# A minibinder on the N-terminal edge of 1,4-dihydroxy-2-naphthoyl-CoA hydrolase

The surface covered by this binder runs along the N-terminal stretch of 1,4-dihydroxy-2-naphthoyl-CoA hydrolase, into the start of a helix and across a neighboring strand and loop. It offers exposed backbone, a few hydrophobic side chains and several acidic ones. An 86-residue minibinder meets it mainly with a β-sheet, whose fourth strand lies alongside the target chain.

Target sequence: MIWTRTVTLAALNAMGTNNMVGLLDIRFDNLTEDTLEATMPVDGRTHQPFGLLHGGASVVLAETLGSVAGYLCCEGEQKVVGVEVNANHLRSVRSGRVRGICKALHLGGRHQVWQIDIVDEQGRLCCTSRLTTAIV

Starting binder: GKDYLNILLKREGKSLKIMVIMRRGGKETRIRMDNKANGEKEIYLVRIKDKKKAKKAKKILKKLKKAKSPEEANKLVDELIKVIEE

Predicted structure:
Amino acid sequence: MIWTRTVTLAALNAMGTNNMVGLLDIRFDNLTEDTLEATMPVDGRTHQPFGLLHGGASVVLAETLGSVAGYLCCEGEQKVVGVEVNANHLRSVRSGRVRGICKALHLGGRHQVWQIDIVDEQGRLCCTSRLTTAIV
Amino acid sequence: GKDYLNILLKREGKSLKIMVIMRRGGKETRIRMDNKANGEKEIYLVRIKDKKKAKKAKKILKKLKKAKSPEEANKLVDELIKVIEE
Repeated sequence: MIWTRTVTLAALNAMGTNNMVGLLDIRFDNLTEDTLEATMPVDGRTHQPFGLLHGGASVVLAETLGSVAGYLCCEGEQKVVGVEVNANHLRSVRSGRVRGICKALHLGGRHQVWQIDIVDEQGRLCCTSRLTTAIV
Repeated sequence: GKDYLNILLKREGKSLKIMVIMRRGGKETRIRMDNKANGEKEIYLVRIKDKKKAKKAKKILKKLKKAKSPEEANKLVDELIKVIEE
């Protein structure tokens, strides 16, 4: 188990009340020993102008997952800040919800690297992303 | 290094799944429990370092392993959460 904090799924979702996470209706719905998962709608809130999931919205989901996962691996008053995020957009999505699956590639004393893969409702890979965080 | 008790508790549908990870003297022990429980979907991730709380939690977890009904299991989950929040 990579997590070092006490948390509930309800508490994770309560964080999205008055911010971008809430505006995009990002919902955390699974936590395992080493992964964090969340979903995001594909609709007018997250569409690009031609009615497909905006690549930038996928990056918001990835950044959100990696930042929360990174925090859950910290102790005490430590926080994480995003340093770099990259993404490859591999498949268009027009509707439904996408699922982000976040897992650690590296858990260092000063930096973390997270892998976030985003799949459609059929489990097909739509975006693959990495987030580097710094522990502050 | 340090001793701890980690609990990953998942309630979804009619299922309650619990992973308990105990670290003592540098050794890690893993226990999985499956119970029936009703209620809203929830996941509790808990790390306990306090010896008093860990002892209380272990007693409740032993009762959970033997729980015979969803109602008993949910009651014991509520007791476990109260120990953690003390």

All structures here are computed, and every change in binding reflects how a predictive model rates the interface, with nothing measured. Each mutant is compared with the parent sequence, meaning the best design up to that point.

## Contacts around the target's N-terminus

R47Q alters the end of the binder's fourth strand, where the arginine rests against target T4 and its backbone hydrogen-bonds to target T6. The mutant ranks worse. Glutamine still touches T4, but the bond to T6 is gone and binder K41 leaves target L9. Since the lost bond belongs to the main chain, the longer arginine may help indirectly, by holding the strand in place.

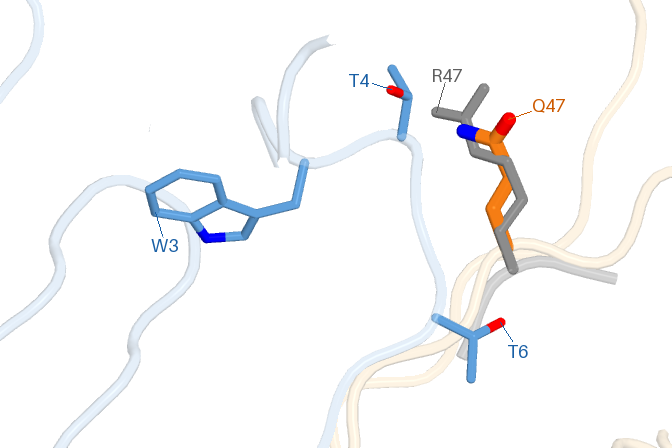
R47Q is shown with target W3, T4 and T6, the old side chain in gray, the new one in orange and the target's residues in blue. Each close-up shows one of several predicted models, with close polar atoms joined by dashes; the text follows the consensus of the predictions, so the two can differ.

In the binder's first strand, N6D replaces an asparagine that lies against target M1. The ranking is essentially unchanged, so the parent stays. Aspartate keeps that contact and adds a hydrogen bond to the M1 backbone, while binder K10 loses its bond to the backbone of target L31. Such gains and losses may cancel, or the position may matter little.

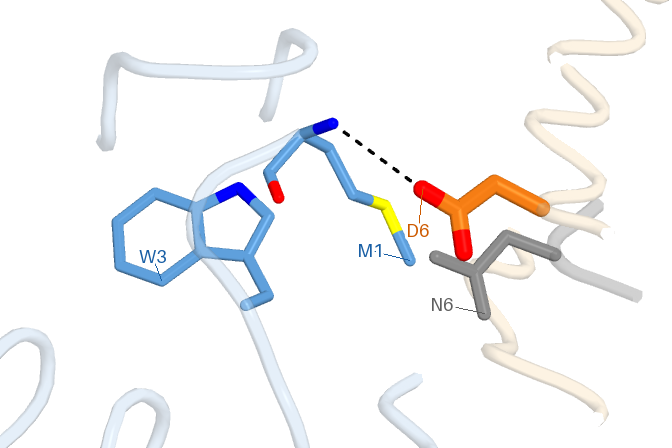
The N6D replacement is drawn beside target M1 and W3.

## The target's strand and helix start

Binder L8, also in the first strand, touches target T32. L8F makes it aromatic and is strongly disfavored by the calculation. The model can no longer place the binder with confidence, leaving no new contacts to interpret. A rigid phenyl ring may be too bulky for the space.

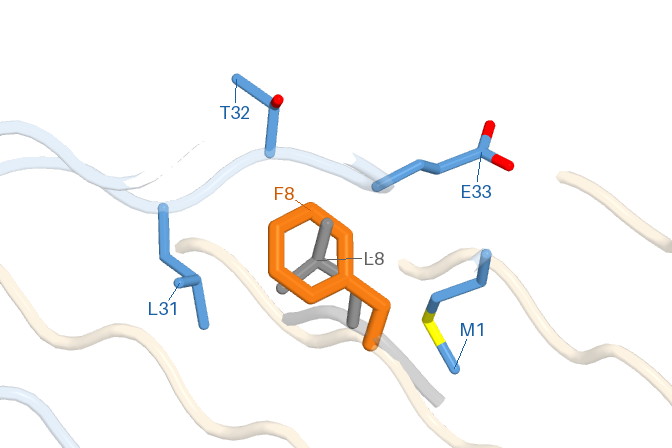
L8F appears with target M1, L31, T32 and E33.

K41H changes a binder loop residue that leans on target L9 and D29 and hydrogen-bonds to the D29 backbone. The modelled interaction gets much weaker. Histidine preserves the hydrogen bond but loses the packing, and neighboring binder E42 loses its hold on target L9 and A10. The long, flexible lysine probably lets this loop settle against the start of the helix in a way that a short ring cannot.

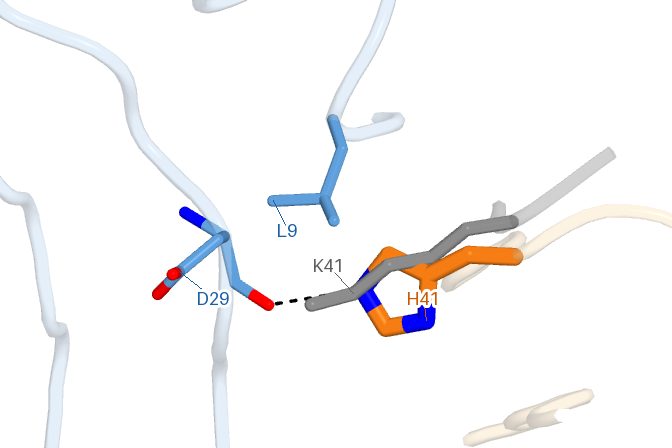
A close-up shows K41H with target L9 and D29.

Y44F removes the hydroxyl from a fourth-strand tyrosine that sits against target T8. This is computed to be unfavorable. The ring still meets T8, and binder E42 and V46 gain contacts with target T8 and T6, but E42 no longer rests on target L9 and binder R47 loses its backbone bond to T6. The hydroxyl has no evident partner on the target, so its contribution may lie in how the strand sits.

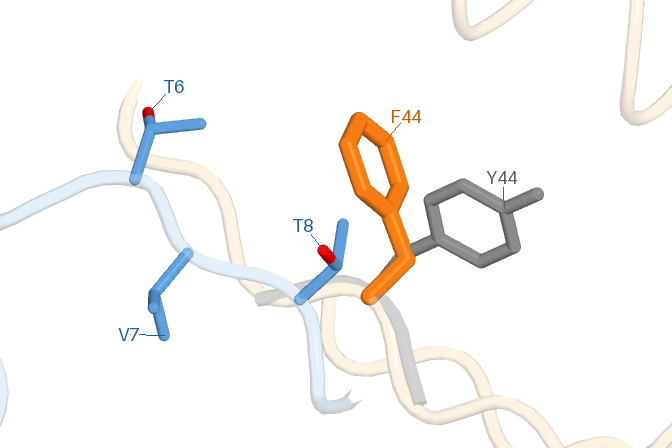
Y44F is shown alongside target T6, V7 and T8.

L8I exchanges the binder leucine beside target T32 for its β-branched isomer. The mutant ranks far worse. Isoleucine touches target E33 instead, and although binder R47 gains a bond to the target M1 backbone, binder K10, I21 and K41 lose contacts with target N30, M1 and D29, respectively. These scattered losses suggest that, in this parent, the altered shape shifts the whole sheet.

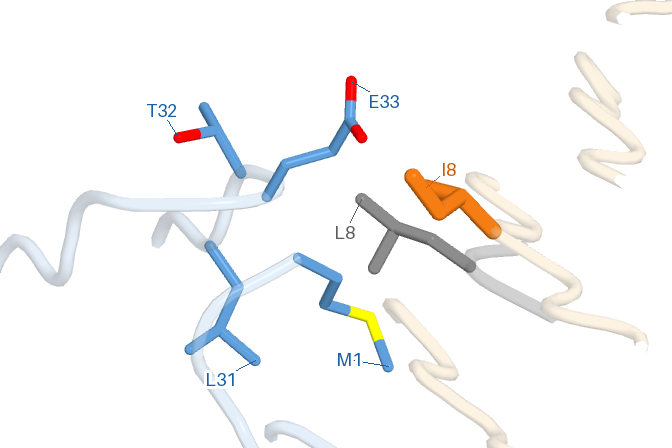
L8I is drawn among target M1, L31, T32 and E33.

Binder K10 hydrogen-bonds from the first strand to target N30 and to the backbone of target L31. With K10M, the calculation strongly disfavors the complex and finds no reliable arrangement for it. Methionine has much of lysine's reach but lacks its charged amino group, so hydrogen-bond donation is probably what this site needs.

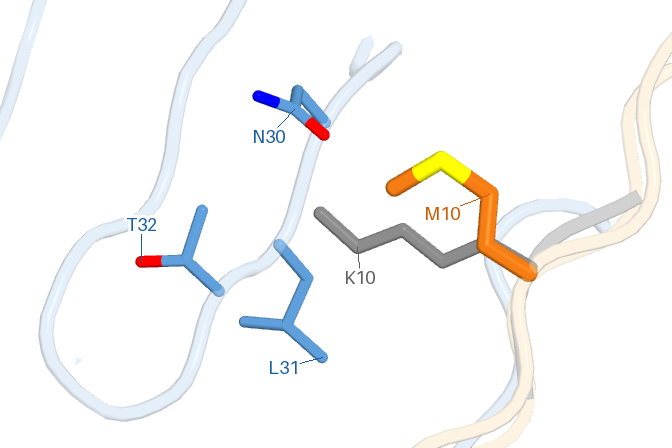
The view shows K10M with target N30, L31 and T32.

## The paired strand and its neighbors

L45Q puts a polar side chain in the middle of the binder's fourth strand, where leucine contacts target M1, W3, V7 and L31 and pairs backbone to backbone with V7. The modelled interaction gets stronger, and this mutant becomes the parent sequence. Glutamine keeps the pairing and the contacts with W3, V7 and L31. Binder L8 now reaches M1 and binder V46 reaches target T6, while binder E42 loses some contact with target L9 and A10. These shifts do not clearly explain the gain, though a site bordered by exposed backbone may suit a side chain with a polar tip.

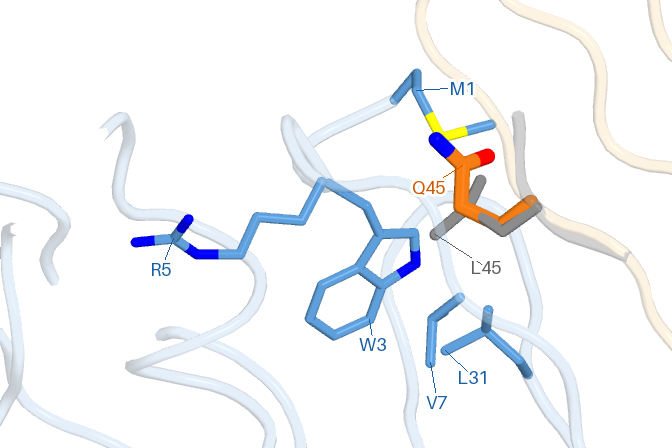
L45Q is pictured with target M1, W3, R5, V7 and L31.

L8V shortens the binder leucine that now spans target M1 and T32. It is computed to be highly unfavorable. Valine only grazes target M1 and L31, and binder K41 leaves target L9, although binder Q45 gains a bond to the target R5 backbone. The side chain seems too short to fill its place.

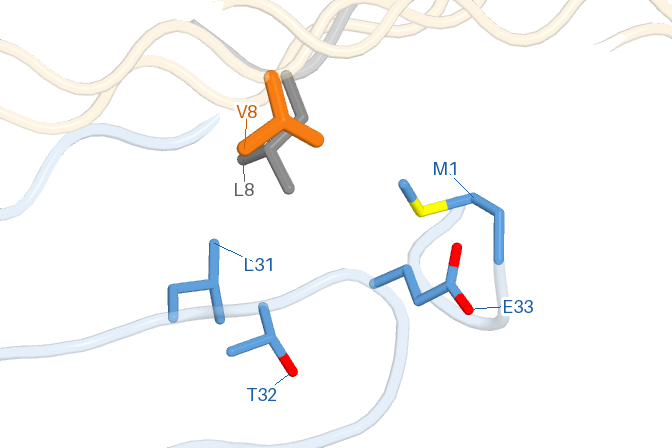
L8V is displayed with target M1, L31, T32 and E33.

Binder I43 pairs its backbone with target L9 and lies against L9 and target N30. Trimming it with I43V leaves the ranking about level, and the replacement is not kept. Valine maintains the pairing and touches target L9 and L31. A compact, β-branched residue that suits a strand appears to be enough here.

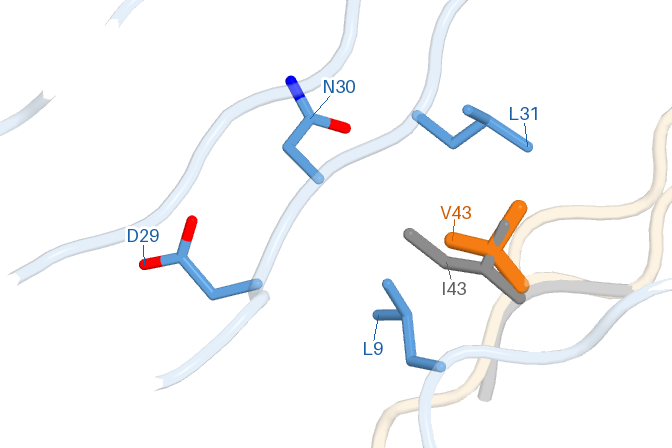
I43V is shown next to target L9, D29, N30 and L31.

N6Q lengthens the binder asparagine next to target M1. The calculation has no clear preference, and the parent is retained. Glutamine still touches M1 and adds a hydrogen bond to the backbone of target W3. An exposed bond of this kind may offer little over a bond to water.

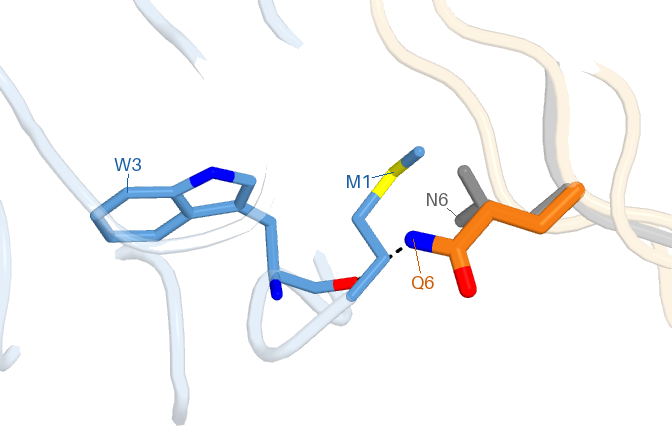
A close-up of N6Q includes target M1 and W3.

Q45H replaces the binder glutamine that contacts target W3, V7 and L31 and pairs with the V7 backbone. The mutant ranks about the same, so glutamine remains. Histidine holds the pairing, touches target M1 and W3, and hydrogen-bonds to the target R5 backbone. That both residues do comparably well supports the idea that this site welcomes a side chain able both to pack and to hydrogen-bond.

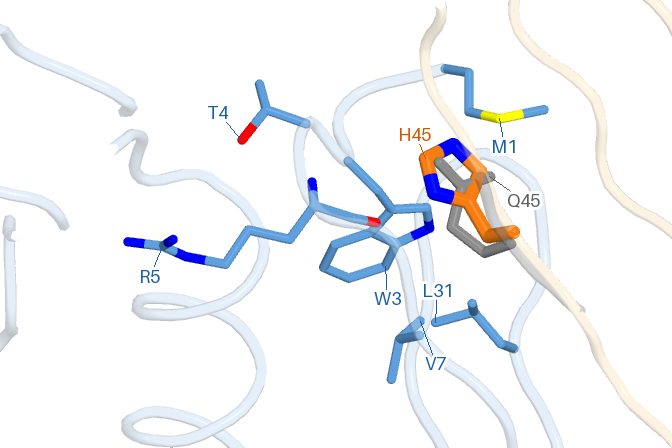
Q45H is drawn with target M1, W3, T4, R5, V7 and L31.

N6G removes the binder side chain that rests on target M1. The modelled interaction is about as strong as before, and the parent stands. Glycine scarcely reaches M1, while binder Q45 and R47 pick up contacts with it. Together with the aspartate and glutamine mutants, this suggests that the side chain at position 6 contributes little.

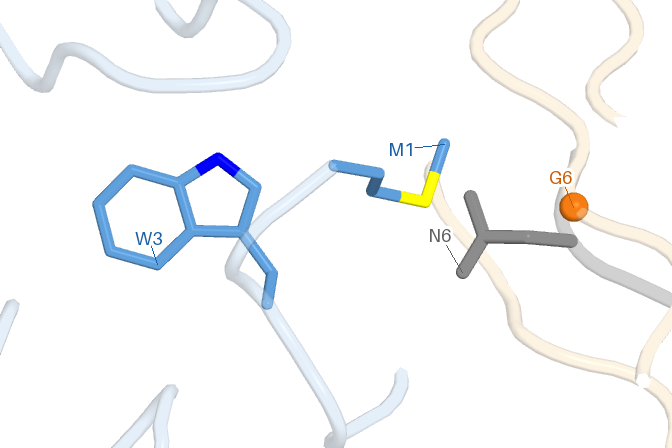
N6G is shown near target M1 and W3.

L8I is now made in the parent carrying Q45, where binder L8 touches target M1 and T32. This time it is computed to be roughly neutral, and it is not carried forward. Isoleucine keeps both contacts and adds target E33, and binder K10 retains its hydrogen bonds. The same replacement ranked far worse with leucine at position 45, so tolerance at position 8 apparently depends on how the rest of the sheet is seated.

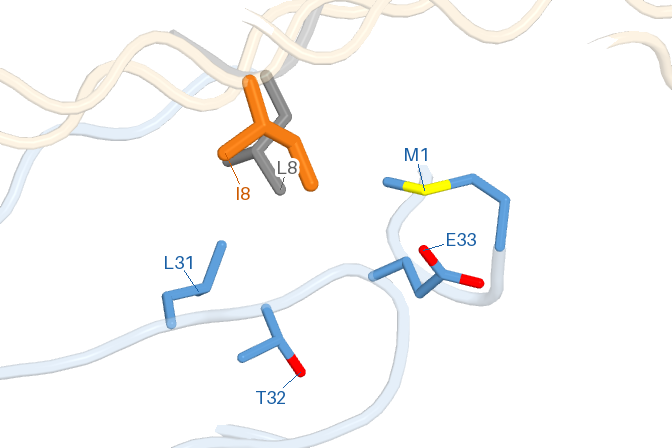
L8I in the Q45 background appears with target M1, L31, T32 and E33.

I43W introduces a large aromatic group where the binder's isoleucine pairs with target L9 and contacts L9 and target N30. The mutant ranks far worse, and no dependable model of the complex emerges. A site that accepts isoleucine or valine probably lacks room for an indole, which could push the paired backbones apart.

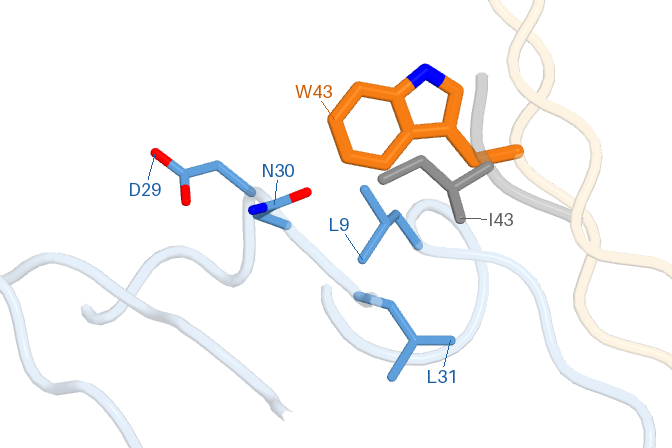
I43W is pictured with target L9, D29, N30 and L31.

## The rim near target E75

K49E reverses the charge of a binder loop residue that forms a salt bridge with target E75. The mutant is favored by the calculation and becomes the parent sequence. The new glutamate lies near E75, which would ordinarily be repulsive, but binder K2 takes over the salt bridge. Binder E42 also bonds to the target A10 backbone, and binder Q45 to the target R5 backbone. The gain more plausibly comes from this rearrangement than from the pairing of like charges.

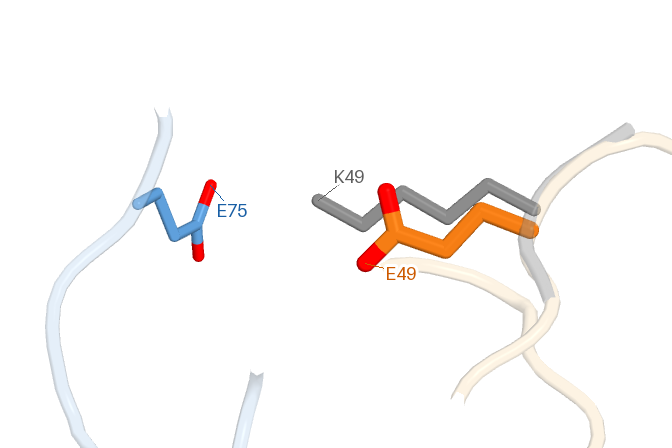
K49E is shown with target E75.

## The complex and the target's preferences

The best design overall is L45Q/K49E. It ranks far better than the starting binder, and its interface is predicted with confidence.

Final binder: GKDYLNILLKREGKSLKIMVIMRRGGKETRIRMDNKANGEKEIYQVRIEDKKKAKKAKKILKKLKKAKSPEEANKLVDELIKVIEE

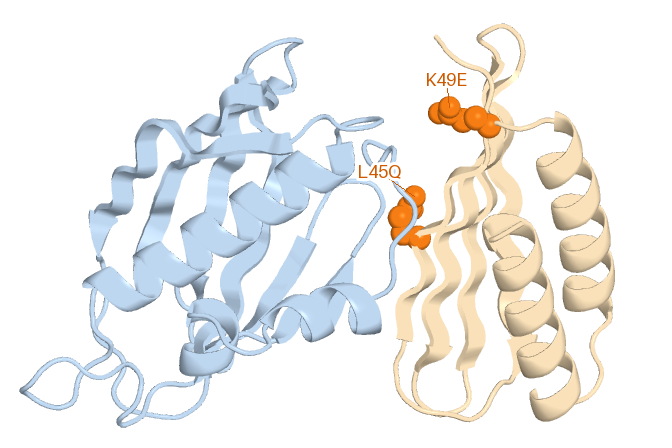
The whole final complex is shown with the target in pale blue, the binder in pale orange and the side chains that differ from the start as orange spheres.

The predictions favor a binder strand laid along the target's N-terminal stretch, with binder positions 43 and 45 pairing to the backbones of target L9 and V7. Position 43 suits isoleucine or valine, while position 45 does better with glutamine or histidine than with leucine. Around them, the calculation prefers lysine at 41, tyrosine at 44 and arginine at 47 to the alternatives tried.

On the binder's first strand, the predictions favor K10 as a hydrogen-bond donor to target N30 and L31, and leucine at position 8, with isoleucine tolerated only in the Q45 background. Position 6 is permissive. At the rim, glutamate is preferred at 49, with binder K2 supplying the positive partner for target E75. The changes the calculation most disfavors, and so the ones to avoid, are aromatic bulk at 8 or 43, valine at 8, histidine at 41 and loss of the amino group at 10.